Target, an RNA-dependent RNA polymerase 1 from Fagales (possibly a single domain): MYNIALHFGYQTSRESFSVLWKQENVFVEFDSKKRNLYFDFPYLSEKYKPEISYENIWQIQHHQPRGQAKNFLLIPLLGAPRIYVEDHTRHWVREVDFTSSCCIGQSSALCLEVPQKEQLPKFHGDFVSYKKNEGPFAQEDNHAELKS

Starting design, a 69-residue minibinder: MSPILERVLRPYFASEEDLQEFKRLLEAKRRAYAAAGIPPPGGPPLPDDREAVIEERPDGTISIRPVPQ

Structure prediction before any mutation:
């Protein structure tokens, strides 16, 4: 899922968030089997995956900007994200904070900008719109033949 | 969790059941904090369904002010 902007930083008040590091075109998923929230993005020719365990999340605050088609999600953290990098064998390995000033490791909150409306149903490999465009994720068997 | 936030988050979960489990985990954690008398990180939740004026300032601050009503 692209068009997600991820800000690492901290709250200075209930109405103010200081950004330490920002990444655009981020993939995001809540992995309920591992009970973590993870992000996936390319940066400087590497592929990074910050992860936050569910135990480090206790609320998600939603804000809708007036006149904009985006939602802001503020997520206070109880612990710093763990960072993984994909190595040459396609394995995720633990990595130190790759930002020059430990911006991710110093963060105590996240701010996400997400689309106001889901454009495509992108659960688990089904991209209905993409299938109709003959893409590699196309699937047709969700056409409901209603036989109630 | 508010119904609006729930709707916003749904695309990022594999199933409705996974989303509902996440909701239950957050609620349990909030109850534990309240029982222990520990202030919640990030403060109390703002009311859902309220618009906000959101500004990203050149100094790297994001300002989030609820619309007065």
């Amino acid at each position: 899922m692209y068009n997600i902007a991820l800000h690492f930083g901290y709250q200075t008040s209930r109405e103010s968030f200081s950004v330490l590091w920002k990444q655009e075109n981020v993939f995001v998923e809540f992995d309920s089997k591992k009970r973590n929230l993870y992000f996936d993005f390319p940066y400087l020719s590497e592929k990074y995956k910050p992860e936050i365990s569910y135990e480090n999340i206790w609320q998600i605050q939603h804000h809708q900007p007036r006149g904009q088609a985006k939602n802001f999600l503020l997520i206070p953290l109880l612990g710093a994200p763990r960072i993984y990098v994909e190595d040459h064998t396609r394995h995720w390995v633990r990595e130190v904070d790759f930002t020059s000033s430990c911006c991710i490791g110093q963060s105590s909150a996240l701010c996400l900008e997400v689309p106001q409306k889901e454009q495509l149903p992108k659960f688990h490999g089904d991209f209905v719109s993409y299938k109709k465009n003959e893409g590699p994720f196309a699937q047709e068997d969700n056409h409901a033949e209603l036989k109630s | 969790m508010s119904p609006i936030l729930e709707r916003v988050l749904r695309p990022y979960f594999a199933s409705e059941e996974d989303l509902q489990e996440f909701k239950r985990l957050l609620e349990a954690k909030r109850r534990a904090y309240a029982a222990a008398g520990i202030p919640p990180p990030g403060g109390p939740p703002l009311p859902d369904d309220r618009e906000a004026v959101i500004e990203e300032r050149p100094d790297g601050t994001i300002s989030i002010r609820p619309v007065p009503q």

The binder's two helices lie against a largely hydrophobic target surface that includes Phe30, Tyr54, Trp58 and Ile60. A loop then passes the target's Gln59 and Gln61, and two strands reach its His63, Phe72 and Phe17. Every structure and outcome here is computed, and none comes from an assay. Each candidate is made from the reference, the best design so far, and compared with it.

## Candidate 1

Q: Binder Tyr12 touches target Ile4, Val28, Phe30 and Val114. Would dropping the candidate with leucine in place of Tyr12 mean missing a better binder?

A: No, predicted binding is about the same, and the reference stays. Leucine touches target Met1 and Phe30 and keeps a backbone hydrogen bond with Phe30, which may be enough.

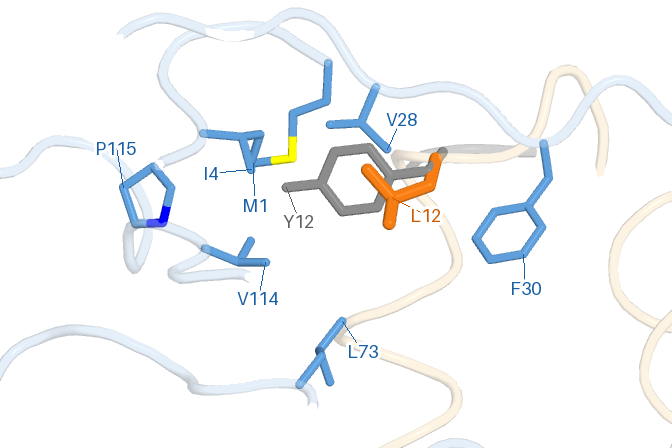
Leucine in place of Tyr12 near target Val28, Phe30 and Val114, with the old side chain gray, the new one orange and the target blue. Throughout, dashed lines are the polar contacts of just the one model drawn; the text goes by what most predictions agree on, which may be fewer bonds.

## Candidate 2

Q: Binder Ile54 rests against target His63, Pro65 and Phe72. Could you check whether valine in place of Ile54 makes a better binder?

A: The two are predicted to be on par, so isoleucine stays. Valine loses His63 but still covers Pro65 and Phe72, suggesting that the extra carbon matters little.

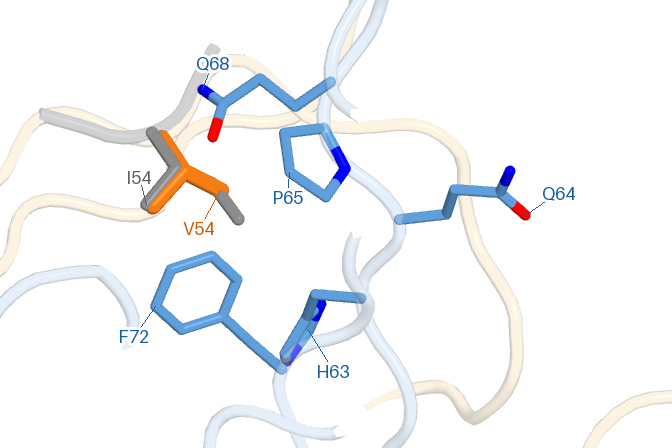
Valine in place of Ile54, with target His63, Pro65 and Phe72.

## Candidate 3

Q: Binder Ala52 forms backbone hydrogen bonds with target Gln64 and Arg66. What is the effect of phenylalanine in place of Ala52?

A: Neutral, by prediction, and alanine stays. Those bonds disappear and the ring only grazes target His63 and Pro65, apparently finding no pocket to fill.

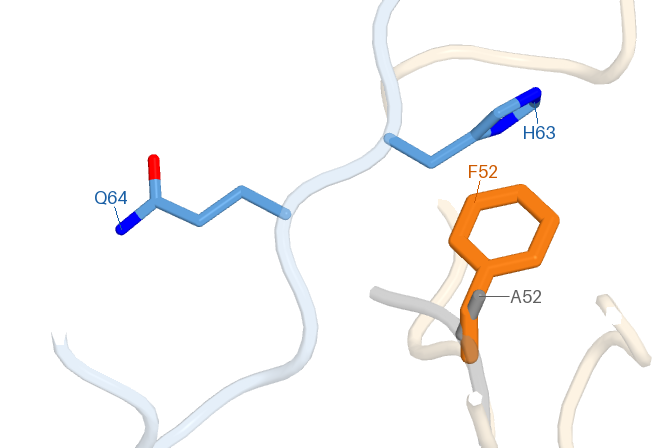
Phenylalanine in place of Ala52, with target His63 and Gln64.

## Candidate 4

Q: Binder Gly42, in the loop, makes a backbone hydrogen bond to target Gln61. What does leucine in place of Gly42 do to binding?

A: It strengthens predicted binding, and this becomes the reference. Leucine lies against target Pro76, probably burying nonpolar surface that glycine, with no side chain, leaves open.

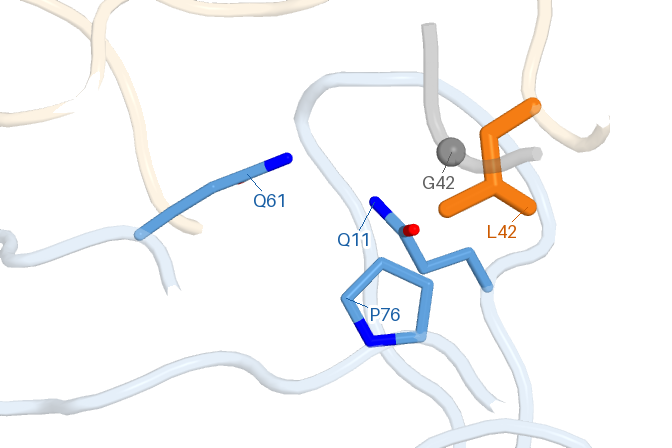
Leucine in place of Gly42, with target Gln11, Gln61 and Pro76.

## Candidate 5

Q: Binder Leu9 and Phe22 both touch target Phe30 and Ile60, and Phe22 also reaches Tyr54 and Ile57. Does glutamine in place of Leu9, with methionine in place of Phe22, disrupt association?

A: Yes, predicted association is severely disrupted, and both mutations are discarded. The binder cannot be placed reliably on the target. A polar amide and the loss of a ring could each undermine this hydrophobic cluster, but their effects cannot be separated.

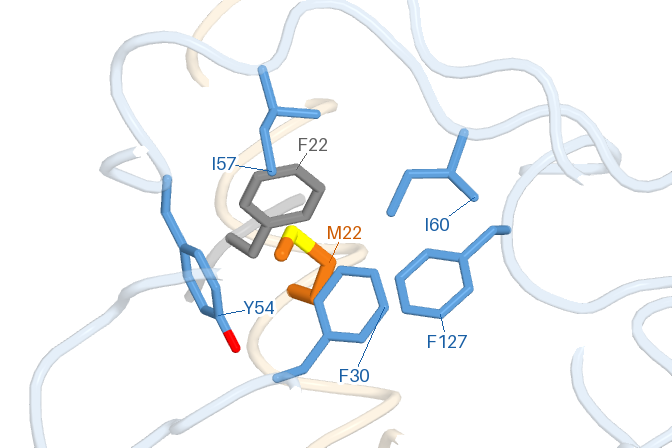
Methionine in place of Phe22, with target Phe30, Tyr54, Ile57 and Ile60.

## Candidate 6

Q: Binder Phe13 touches target Phe30, while binder Ile54 meets target Pro65 and Phe72. How would you summarise aspartate in place of Phe13 together with valine in place of Ile54?

A: Greatly reduced predicted binding, so neither is kept. The binder shifts, aspartate only brushes target Phe27, and binder Tyr12 loses its backbone bond to target Phe30. Valine holds its contacts and was tolerated on the earlier reference, so the likelier cause is a charge beside the hydrophobic patch.

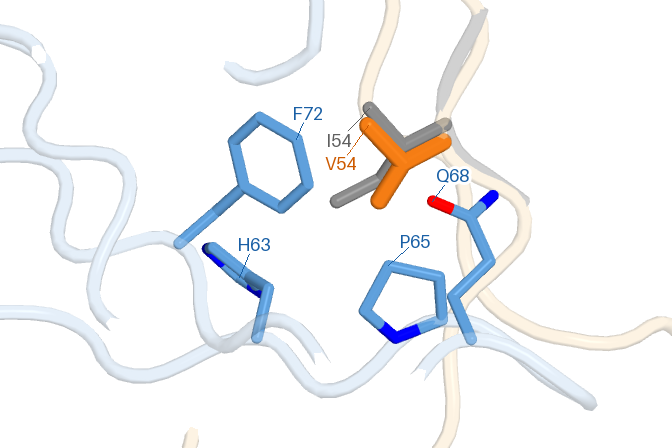
Valine in place of Ile54, with target His63, Pro65 and Phe72.

## Candidate 7

Q: Binder Arg50 touches target His63 and forms backbone bonds with His62 and Gln64. If I skip tyrosine in place of Arg50, do I miss a better binder?

A: Not on this reference, which stays: predicted binding is about the same. Tyrosine keeps the His63 contact without the backbone bonds, and gains and losses elsewhere may cancel.

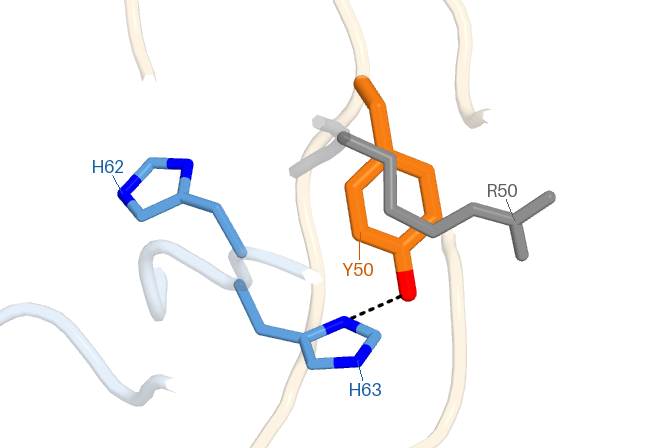
Tyrosine in place of Arg50, with target His62 and His63.

## Candidate 8

Q: Binder Leu25 touches target Arg35 and Tyr54, and binder Glu56 sits near target Glu113. Is the version with phenylalanine in place of Leu25 and histidine in place of Glu56 a better binder?

A: Yes, it is predicted to be better and becomes the reference. The phenyl ring adds a contact with target Glu55. Histidine only skims target His7, Phe72 and Glu113, but removes a pairing of like charges. Either wider packing or relieved repulsion could account for the gain.

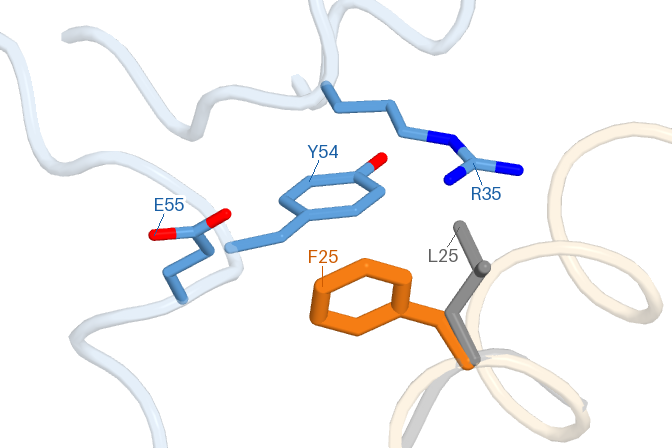
Phenylalanine in place of Leu25, with target Arg35, Tyr54 and Glu55 and the old binder overlaid on the new pose.

## Candidate 9

Q: Binder Lys29 hydrogen-bonds to the target backbone at Tyr54, Glu55 and Ile57 and leans on Glu55 and Trp58. What is the effect of arginine in place of Lys29?

A: Neutral in the model, so lysine stays. Arginine keeps the bonds to Glu55 and Ile57 and the Trp58 contact. Either positive side chain seems able to serve these backbone carbonyls.

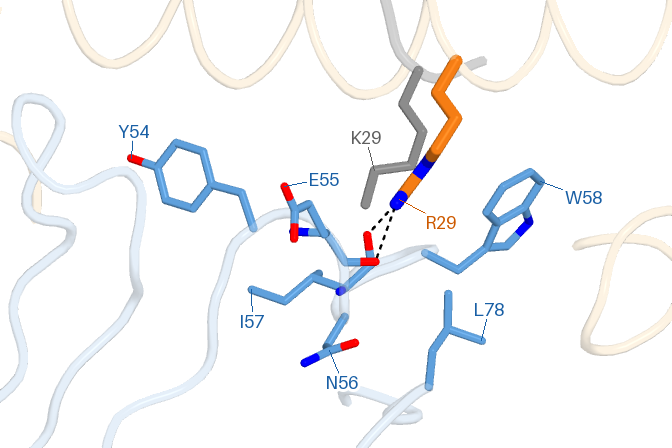
Arginine in place of Lys29, with target Tyr54, Glu55, Ile57 and Trp58.

## Candidate 10

Q: Binder Arg65 lies against target Glu15. What does threonine in place of Arg65 do?

A: Nothing notable; predicted binding holds steady and the reference stands. Threonine makes no lasting target contact, which suggests that the arginine contributes little.

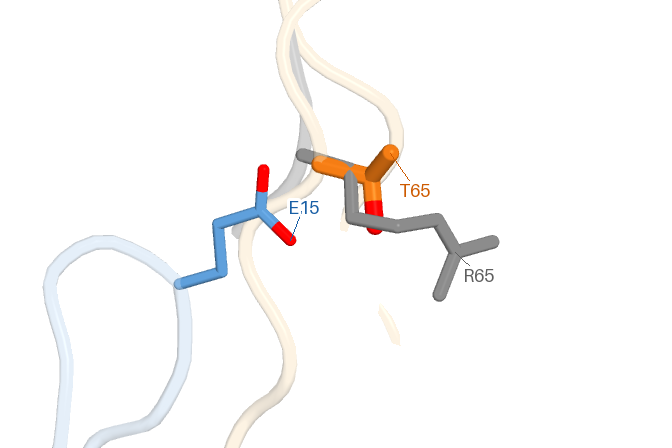
Threonine in place of Arg65, with target Glu15.

## Candidate 11

Q: Binder Ile62 nestles against target His7, Phe17 and Val19, pairing its backbone with Phe17. Does glutamate in place of Ile62 disrupt association?

A: Yes, predicted association weakens, and isoleucine stays. Glutamate touches only Val19 and pairs its backbone there, while binder Gly60 and Ile64 lose their backbone bonds to the target. A charge probably suits this nonpolar spot poorly, pushing the strand out of register.

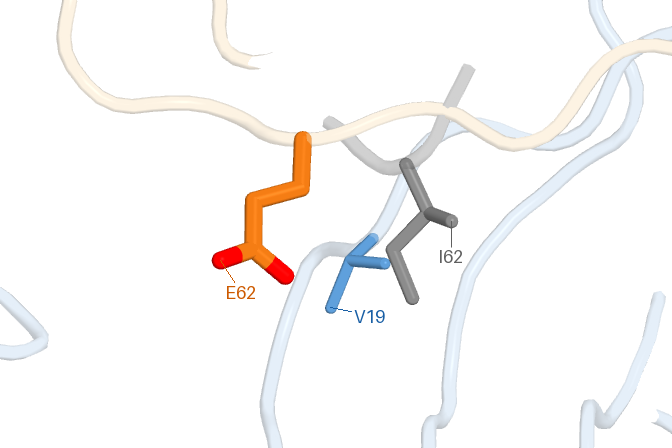
Glutamate in place of Ile62, with target Val19 and the old binder overlaid on the new pose.

## Candidate 12

Q: In the present reference, binder Arg50 touches and hydrogen-bonds to target His63, with backbone bonds to His62 and Gln64. What is the consequence of tyrosine in place of Arg50 now?

A: Enhanced predicted binding, and a new reference. Tyrosine again simply rests on His63, while binder Ile38, Pro41 and Leu42 gain contacts with target Trp58, Pro76 and Gln11, respectively. The loop may be better seated. Since the same mutation was neutral in candidate 7, the benefit may depend on binder Phe25 or His56.

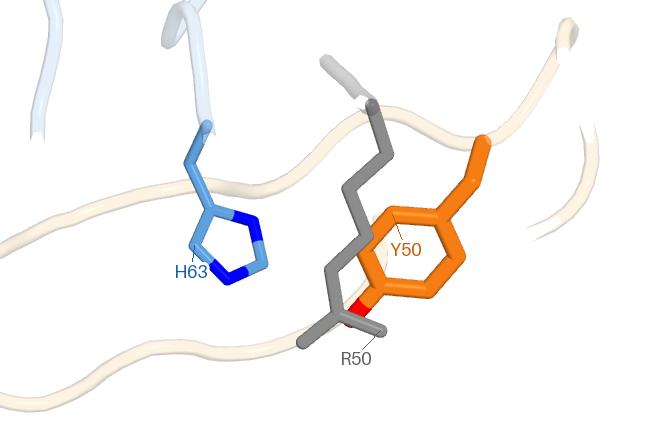
Tyrosine in place of Arg50, with target His63 and the old binder overlaid on the new pose.

## Candidate 13

Q: Binder Leu46 touches target Gln61. Would leaving out asparagine in place of Leu46 cost me a better binder?

A: No, drop it; predicted binding declines. Asparagine keeps Gln61 and adds hydrogen bonds to target His63 and the His62 backbone, but binder Ala52 and Ile54 lose touch with His63. The new bonds may not repay the lost packing and the cost of shedding water.

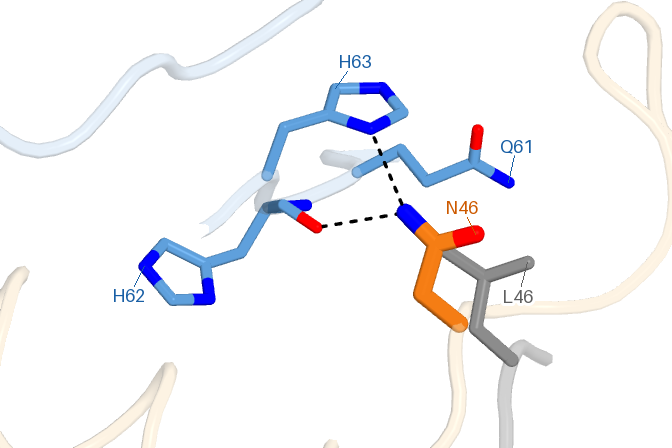
Asparagine in place of Leu46, with target Gln61, His62 and His63.

## Candidate 14

Q: Binder Ile4 only grazes target His62. Does glutamine in place of Ile4 give a better binder?

A: No, they are on par by prediction, and isoleucine stays. Glutamine just brushes target His62 and Gln64, as befits a position on the rim.

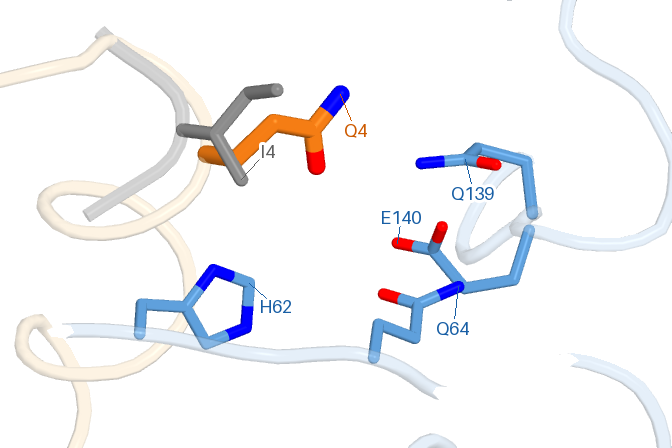
Glutamine in place of Ile4, with target His62 and Gln64.

## Candidate 15

Q: Binder Ala52 now rests against target His63. What is the effect of methionine in place of Ala52?

A: Strongly negative, by prediction, so alanine stays. Methionine still touches His63, while binder Tyr50 loses that contact and binder Leu46 loses target Gln61. These changes hardly explain so large a drop. Nor does bulk alone, since phenylalanine was tolerated on the starting design.

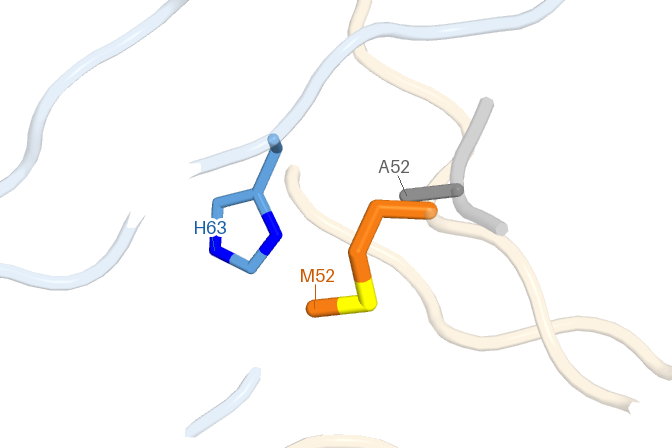
Methionine in place of Ala52, with target His63.

## Candidate 16

Q: Binder Phe25 touches target Tyr54 and Glu55, and binder His56 now hydrogen-bonds to target Glu113. What does isoleucine in place of Phe25, with glutamine in place of His56, do to binding?

A: It weakens predicted binding, and neither is kept. Isoleucine trades Glu55 for target Arg35, while glutamine keeps the Glu113 bond and touches target Phe72. The lost phenyl ring may matter, but neither mutation is tested alone.

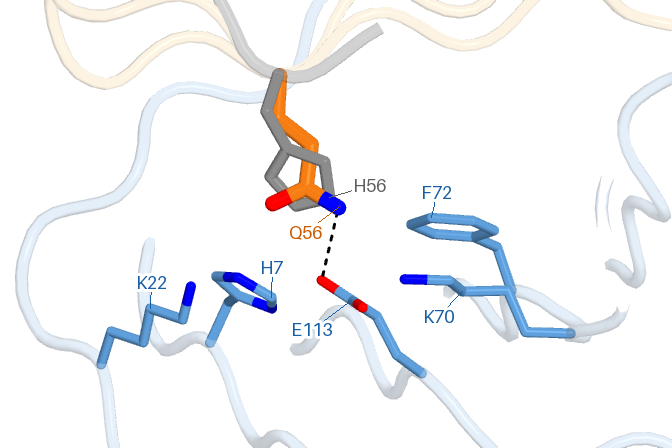
Glutamine in place of His56, with target His7, Phe72 and Glu113.

## The resulting design

Candidate 12 is the best overall, carrying Phe25, Leu42, Tyr50 and His56. It is predicted to bind far better than the start, with a confidently modelled interface.

Final sequence: MSPILERVLRPYFASEEDLQEFKRFLEAKRRAYAAAGIPPPLGPPLPDDYEAVIEHRPDGTISIRPVPQ

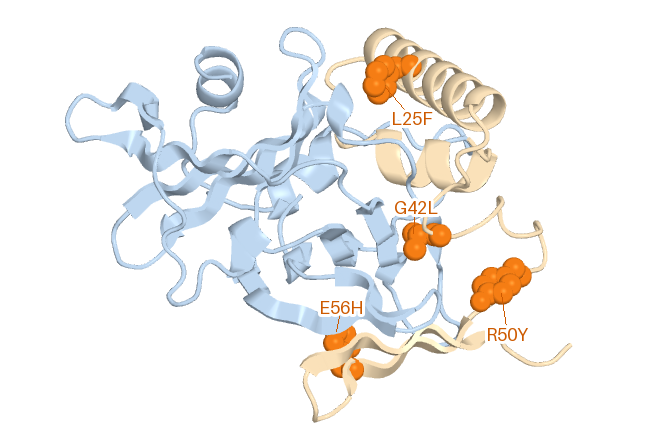
The whole final complex, with the target pale blue, the binder pale orange and the side chains that differ from the start as orange spheres.

## What this target wants

The predictions favor a hydrophobic helical face, with binder Leu9, Phe13 and Phe22 around target Phe30, and a positive side chain at binder position 29 facing the target backbone near Ile57. In the loop, they favor leucine at 42, which ends up among target Gln11, Leu74 and Pro76, and leucine over asparagine at 46. On the strands, they favor a branched nonpolar residue at 54 against target Phe72, and isoleucine at 62 against target Phe17 and Val19.

Binder Phe25 beside target Tyr54 and His56 beside target Glu113 are favored as a pair, and with them present, so is tyrosine at 50 against target His63. Binder positions 4, 12 and 65 tolerate the substitutions tried. The predictions argue against glutamate at 62, methionine at 52 and, on the evidence of paired mutations, polar or charged side chains facing target Phe30.